The starting design is a 74-residue helical minibinder, modelled with its second, third and fourth helices against a KfrB domain-containing protein from Betaproteobacteria.

Target sequence: MNENTFNEVASHTRLSAKQLEAAKLVLVDGKRPGEAAEIVGTIVQQVSRTTKKLLEVESELQAAGKLQSTQHHALEKAWDASYTLAVQQAREKCGEGCLVSVAEPNRQYVGEVVTKSDMHIVQSVGRDQLVIHETAKLERVPSLGAVIDVRYGQDMRRPAHVQEREKVNRRGSISR

Starting binder sequence: MEKFFDKLKEFIENNPDVDDEDLLREYYRLRMLFKEDLEKEGISSEELWDEFYKRYPEYYERLVRYAERRRRRQ

Predicted complex (target, then binder):
Amino acid sequence: MNENTFNEVASHTRLSAKQLEAAKLVLVDGKRPGEAAEIVGTIVQQVSRTTKKLLEVESELQAAGKLQSTQHHALEKAWDASYTLAVQQAREKCGEGCLVSVAEPNRQYVGEVVTKSDMHIVQSVGRDQLVIHETAKLERVPSLGAVIDVRYGQDMRRPAHVQEREKVNRRGSISR
Amino acid sequence: MEKFFDKLKEFIENNPDVDDEDLLREYYRLRMLFKEDLEKEGISSEELWDEFYKRYPEYYERLVRYAERRRRRQ
Repeated sequence: MNENTFNEVASHTRLSAKQLEAAKLVLVDGKRPGEAAEIVGTIVQQVSRTTKKLLEVESELQAAGKLQSTQHHALEKAWDASYTLAVQQAREKCGEGCLVSVAEPNRQYVGEVVTKSDMHIVQSVGRDQLVIHETAKLERVPSLGAVIDVRYGQDMRRPAHVQEREKVNRRGSISR
Repeated sequence: MEKFFDKLKEFIENNPDVDDEDLLREYYRLRMLFKEDLEKEGISSEELWDEFYKRYPEYYERLVRYAERRRRRQ
């Protein structure tokens, strides 16, 4: 538990300053309950009971979606989940021997988009060679299955140039 | 931090119908673009999200629901 989460959870309790100090040594600083009890001048059982209470309140707030730190974590995890999903799906399609690399500055990558997630694409660029791209670093987000040419400059904060072919077999009968 | 939010404001004003995926992508793009400025100011990722919530609480809540929905589908 980080310090901001601890303070937010603590604000929903009626625990004393001494109880919170002991619990903070355990939950934030990673000290053992016995060590925390000794530092604060209380008994281990009191520290254990206080830390359990705070974890219960954290769990209740988390389940209710009321922790701001949990919300920030969910937002940051969206990127990680997108990465993990894209790599997993690419390896399922290409096999265990496929090497997944990140894109590098001053490089050009040509090949088919084999998987796509919310924030990533994975492109096949050679035999058993895959490159994962962050869609935030692309000029445009290509379609799954498109054959693309991706060109990165030296400064990867500038969008990479993306050139693609349109998918031929579009679902439905509408022409556009 | 003000440069970040000046650009975010401009994006939102020009894209009033932006969906959650595109909004989250732009947030990350702008954080990447202003990385050096934010580091020089000592702004953590948590502080930046805190400020986003203060300025755009409805958008923030949309993104949280989107992110939780997508994460649970792994």

The binder's Tyr28, Arg31, Trp49 and Tyr60 meet a target helix bearing His72, Leu75 and Glu76, while its second helix also reaches target loops around Asp118, Thr135 and Arg157. All structures and outcomes here are computed predictions, with no measurements behind them.

Could E21F and L24Y cost the binder some of its predicted grip? In the second helix, Glu21 lies against the target's like-charged Asp118, and Leu24 against its Met119.

Yes, the modelled grip loosens, so the starting design remains the current lead. The variant cannot be placed reliably on the target, leaving no contacts to show which aromatic ring is responsible.

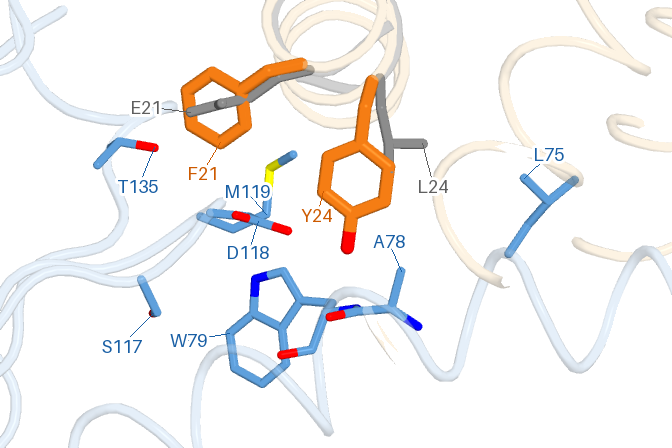
E21F and L24Y, overlaid on the earlier pose near target Asp118 and Met119, with old side chains gray, new ones orange and target residues blue. Here and below, any dashes link polar atoms that lie close in one sampled model; a bond that most other predictions lack is treated as absent in the text.

Would you estimate that M32I improves, impairs or maintains binding? Met32, in the second helix, rests against the target's Lys137 and Arg157.

It likely improves binding, and this design becomes the current lead. Ile32 keeps both partners, and binder Tyr53 now meets target Gln68. A compact, less flexible side chain may fit better against the hydrocarbon stems of lysine and arginine.

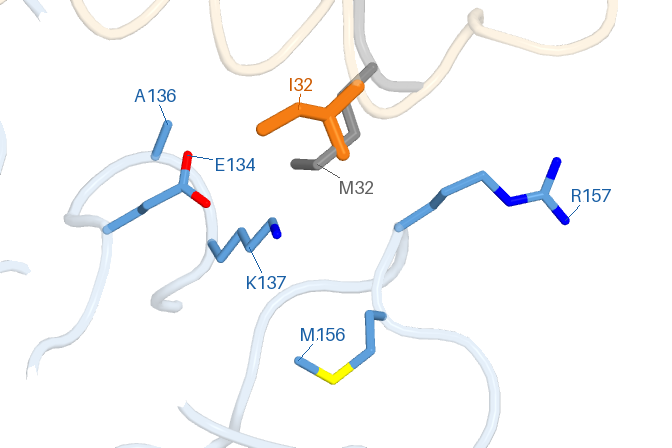
M32I beside target Ala136, Lys137 and Arg157.

Briefly, what do K35E and R71L do to predicted binding? Neither Lys35, in the second helix, nor Arg71, in the fourth, has a steady partner on the target.

They improve it in the model, and both are kept. Glu35 lies against the target's Arg157, and Leu71 covers its Ala74, Lys77 and Ala78. An acid plausibly suits that positive neighbour, and leucine the small nonpolar alanines, but their contributions cannot be separated.

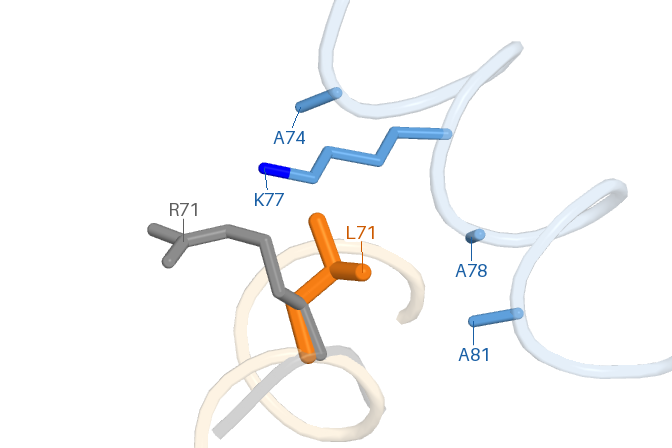
R71L beside target Ala74, Lys77 and Ala78.

Could R25Y and Q74L give a tighter predicted hold? Arg25, in the second helix, hydrogen-bonds to the target's Thr135 and Asp118 backbone and lies among its Met119, Ala136 and Val141. The binder's terminal Gln74 only grazes target Ala81.

No, the computed hold is far looser, and both mutations are dropped. No dependable bound arrangement emerges. A rigid ring may fit poorly where arginine threads between loops, though Q74L could share the blame.

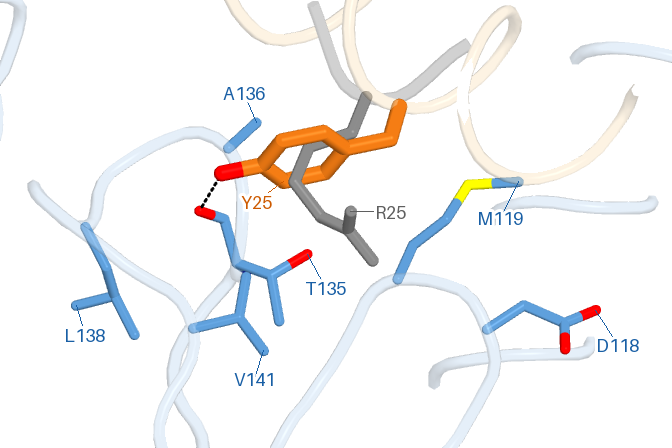
R25Y among target Asp118, Met119, Thr135 and Val141.

How would you characterise the impact of L33I on the modelled bound state? Leu33, in the second helix, brushes the target's Arg157 and Arg158.

Its predicted stability is about the same, so the current lead stands. Ile33 skims target Arg157, and binder Ile32 gains contact with target Ala136. Exchanging similar side chains at the rim probably matters little.

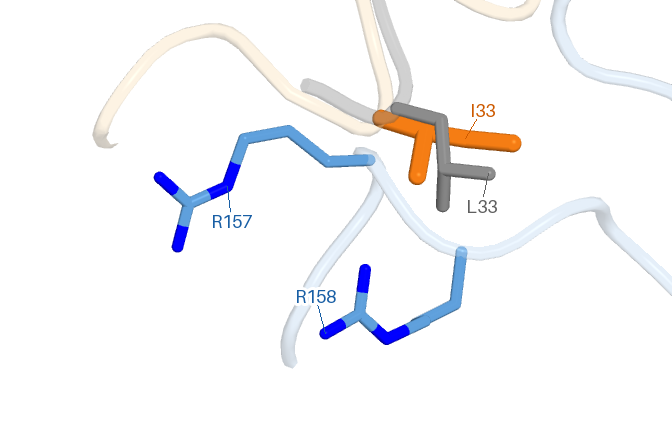
L33I near target Arg157 and Arg158.

Suppose S45K and Y66W are introduced: what happens to predicted binding? Ser45, in the third helix, just reaches target Glu76, while Tyr66, in the fourth, hydrogen-bonds to target Asp118.

Binding is expected to improve, and both mutations carry forward. Lys45 still only grazes Glu76, and Trp66 rests against Asp118, where binder Arg70 loses some packing. The broader ring may compensate for the missing hydrogen bond, or lysine may attract the nearby acid.

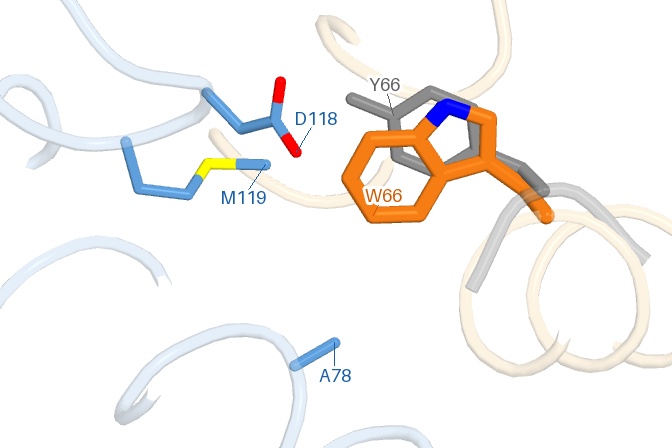
Y66W beside target Ala78, Asp118 and Met119.

Could E46N and E61Q cost some of the modelled grip? Glu46, in the third helix, leans on target His72, while Glu61, in the fourth, makes no lasting contact.

No, the predicted grip tightens, and both join the current lead. Asn46 stays against His72, Gln61 brushes target Gln71, and binder Tyr60 gains a hydrogen bond to the His72 backbone. Removing negative charge may help, but these modest contact changes do not settle the reason.

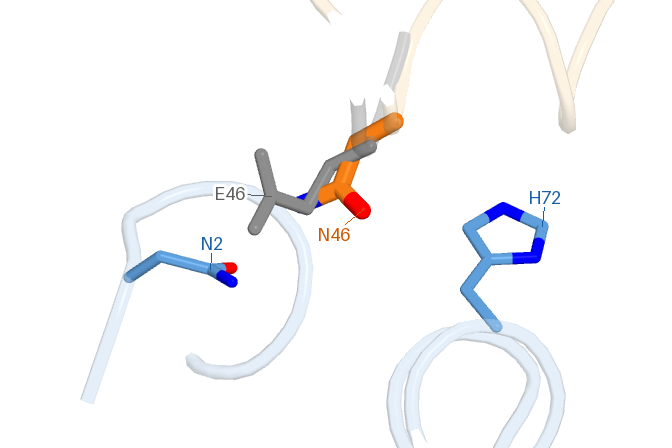
E46N near target Asn2 and His72.

What is your estimate for I32W: improved, impaired or maintained binding? Ile32 sits against the target's Lys137 and Arg157.

Impaired, by prediction, so isoleucine stays. Trp32 touches the same pair, but binder Glu35 loses its contact with Arg157. Since isoleucine outperforms both methionine and tryptophan, this site seems to prefer a compact hydrophobic group.

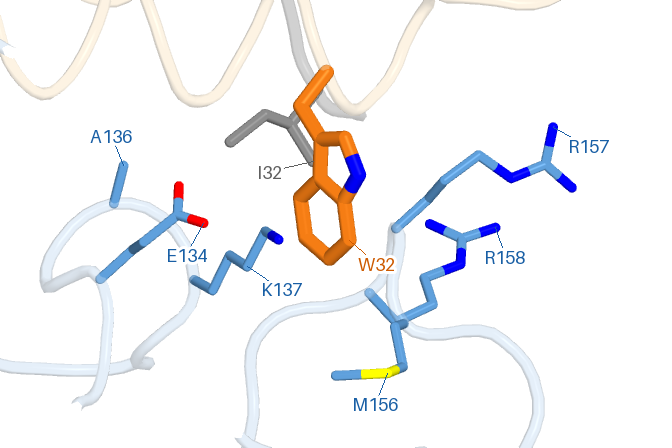
I32W beside target Lys137, Arg157 and Arg158.

In brief, how do E21K and Y28F affect predicted binding? Glu21 still adjoins target Asp118. Tyr28, in the second helix, rests on the target's Trp79 and hydrogen-bonds to its Leu75 backbone.

They have little computed effect, and neither is kept. Lys21 touches Asp118 without a salt bridge, and Phe28 meets target Glu76 and Trp79. The tyrosine's hydrogen bond disappears, as do those of binder Arg25, which gains contact with target Met119. Added packing or relief of charge repulsion may offset these losses.

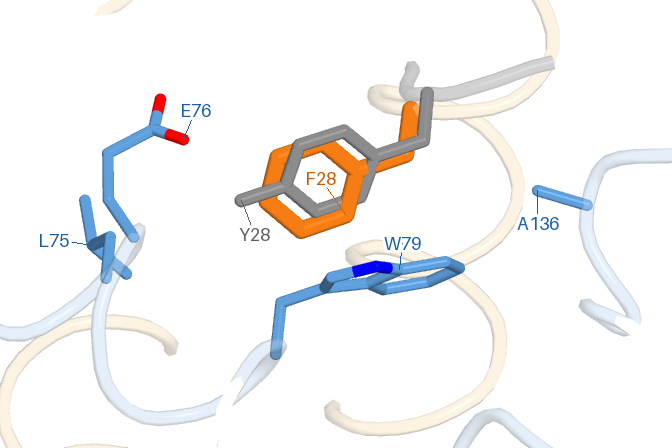
Y28F among target Leu75, Glu76 and Trp79.

Could W49N and V64I tighten the modelled hold? Trp49, in the third helix, covers the target's His72 and Leu75 and hydrogen-bonds to its Glu76. Val64, in the fourth, touches target Gln71 and Leu75.

No, the predicted hold is much looser, and the design is set aside. Ile64 keeps valine's partners, but Asn49 reaches only His72, and binder Tyr28 and Tyr60 lose hydrogen bonds to the target backbone. The likelier cause is losing tryptophan, whose ring supplies both a broad surface and a hydrogen-bond donor.

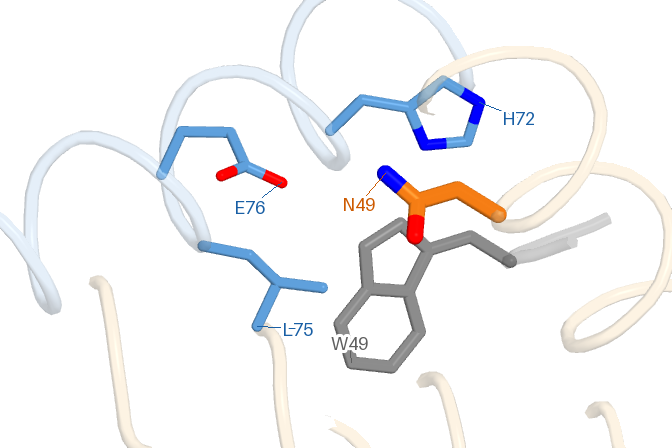
W49N beside target His72, Leu75 and Glu76.

How would you describe the effect of E21K and R31F on the modelled bound state? Glu21 neighbours target Asp118, and Arg31, also in the second helix, forms a salt bridge with target Glu76.

It is predicted to be greatly destabilised, and the current lead stays. Lys21 touches Asp118, Phe31 finds no steady partner, and binder Arg25 and Tyr28 lose their hydrogen bonds. Because E21K is tolerated alongside Y28F, suspicion falls on the broken salt bridge, although R31F is not tested alone.

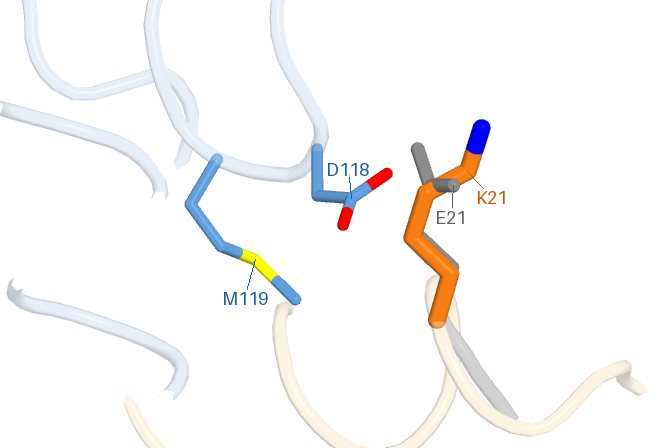
E21K near target Asp118 and Met119.

Suppose the binder takes E21R and L63I: what would you expect of its binding? Glu21 sits against target Asp118, and Leu63, in the fourth helix, scarcely reaches target Leu75.

Little change is predicted, and neither mutation is adopted. Arg21 forms a salt bridge with Asp118 and Ile63 settles against Leu75, while binder Tyr60 loses its bond to the target's His72 backbone. Gains and losses may cancel, or the new charge pair may be worth little in competition with water.

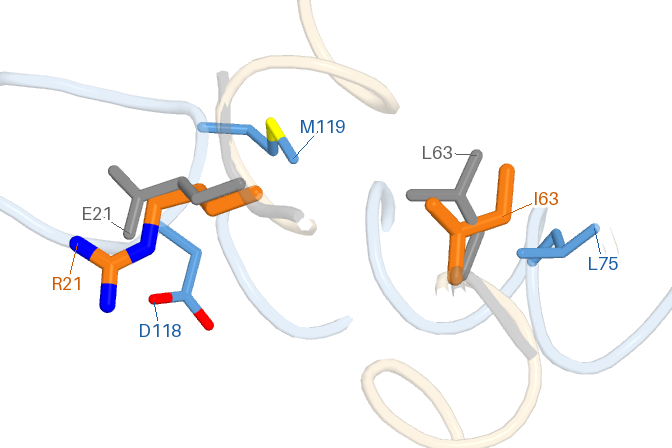
E21R and L63I with target Leu75, Asp118 and Met119.

Could L33F and D50E cost any predicted grip? Leu33 now rests on target Arg158, and Asp50, in the third helix, hydrogen-bonds to target His72.

Yes, the computed grip loosens, and both are discarded. Phe33 retains the Arg158 contact, but Glu50 touches His72 without a hydrogen bond, and binder Tyr60 loses its bond to that residue's backbone. The longer acid may spoil the geometry, though phenylalanine could also contribute.

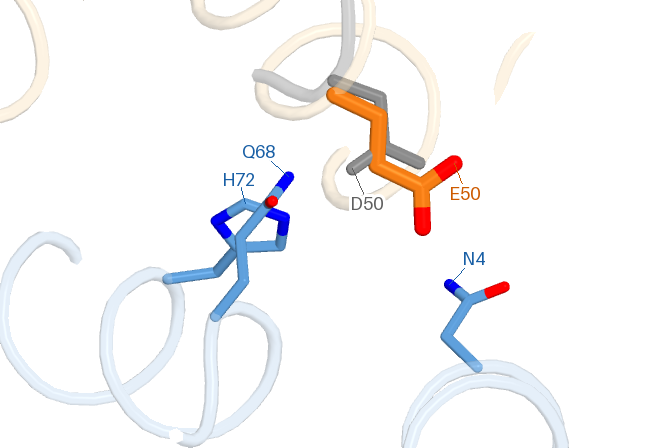
D50E near target Asn4, Gln68 and His72.

Would you expect R25M and Y28M to improve, impair or maintain binding? Arg25 hydrogen-bonds to the target's Thr135 and Asp118 backbone, while Tyr28 bonds to its Leu75 backbone and touches its Trp79.

They are predicted to impair it, leaving the current lead unchanged. Met25 lies against target Met119, Thr135 and Ala136, and Met28 against Trp79, without those bonds. Binder Glu35 also parts from target Arg157. The design with E21K and Y28F loses the same bonds at little cost, so arginine's charge or the aromatic ring may matter more.

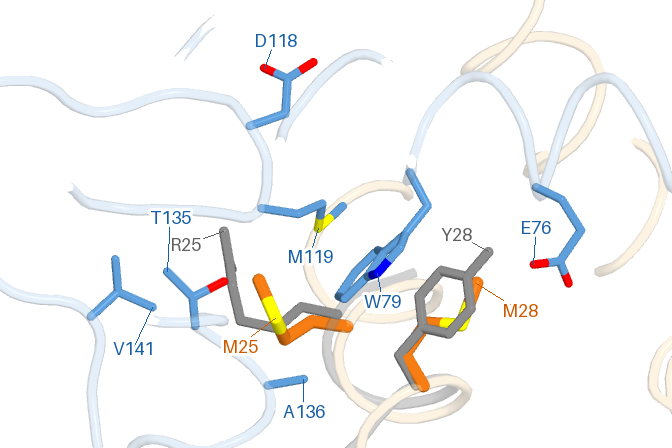
R25M and Y28M among target Trp79, Met119, Thr135 and Ala136.

Briefly, what do W49L and R70K mean for predicted binding? Trp49 spans the target's His72, Leu75 and Glu76, and Arg70, in the fourth helix, forms a salt bridge with its Asp118.

They weaken it in the model, and neither is retained. Lys70 preserves the salt bridge, whereas Leu49 reaches only His72. Like asparagine, leucine seems too small to replace tryptophan, although both are tested alongside another mutation.

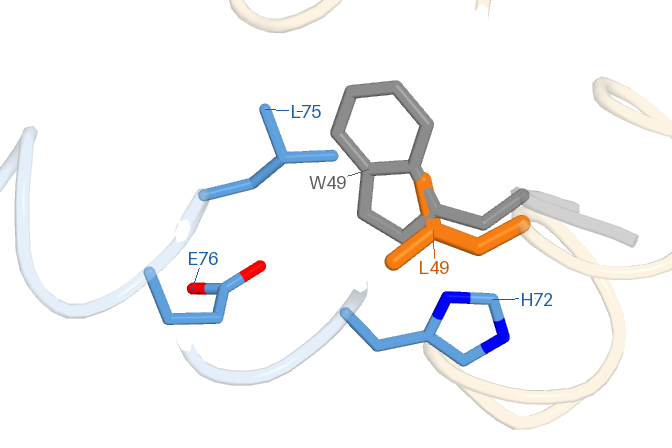
W49L beside target His72, Leu75 and Glu76.

The best design overall carries M32I, K35E, S45K, E46N, E61Q, Y66W and R71L. It is predicted to bind far better than the start, with a confidently modelled interface.

Final binder sequence: MEKFFDKLKEFIENNPDVDDEDLLREYYRLRILFEEDLEKEGISKNELWDEFYKRYPEYYQRLVRWAERRLRRQ

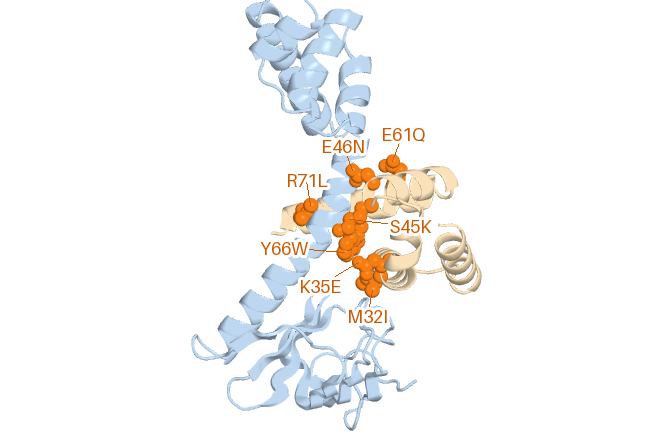
The final complex, with the target pale blue, the binder pale orange and side chains that differ from the start as orange spheres.

Against the target's His72, Leu75 and Glu76, the predictions favor large aromatics and well-placed polar partners: binder Trp49 and Tyr60, a ring at position 28, Asp50 for the histidine and Arg31 for the glutamate. Binder Val64, Ala67 and Leu71 extend nonpolar contact along that helix.

At the loops, they favor binder Arg25 by target Thr135, binder Trp66 and Arg70 by target Asp118, and compact Ile32 with acidic Glu35 and Glu36 from the binder around target Arg157. Of the retained mutations, only M32I shows its benefit alone.

The predictions argue against tryptophan at binder position 32. With the caution that paired mutations require, they also disfavor shrinking Trp49, replacing Arg25 or Arg31 with uncharged groups, lengthening Asp50, and placing rings at both 21 and 24. Reversing the charge at position 21 brings no clear predicted gain.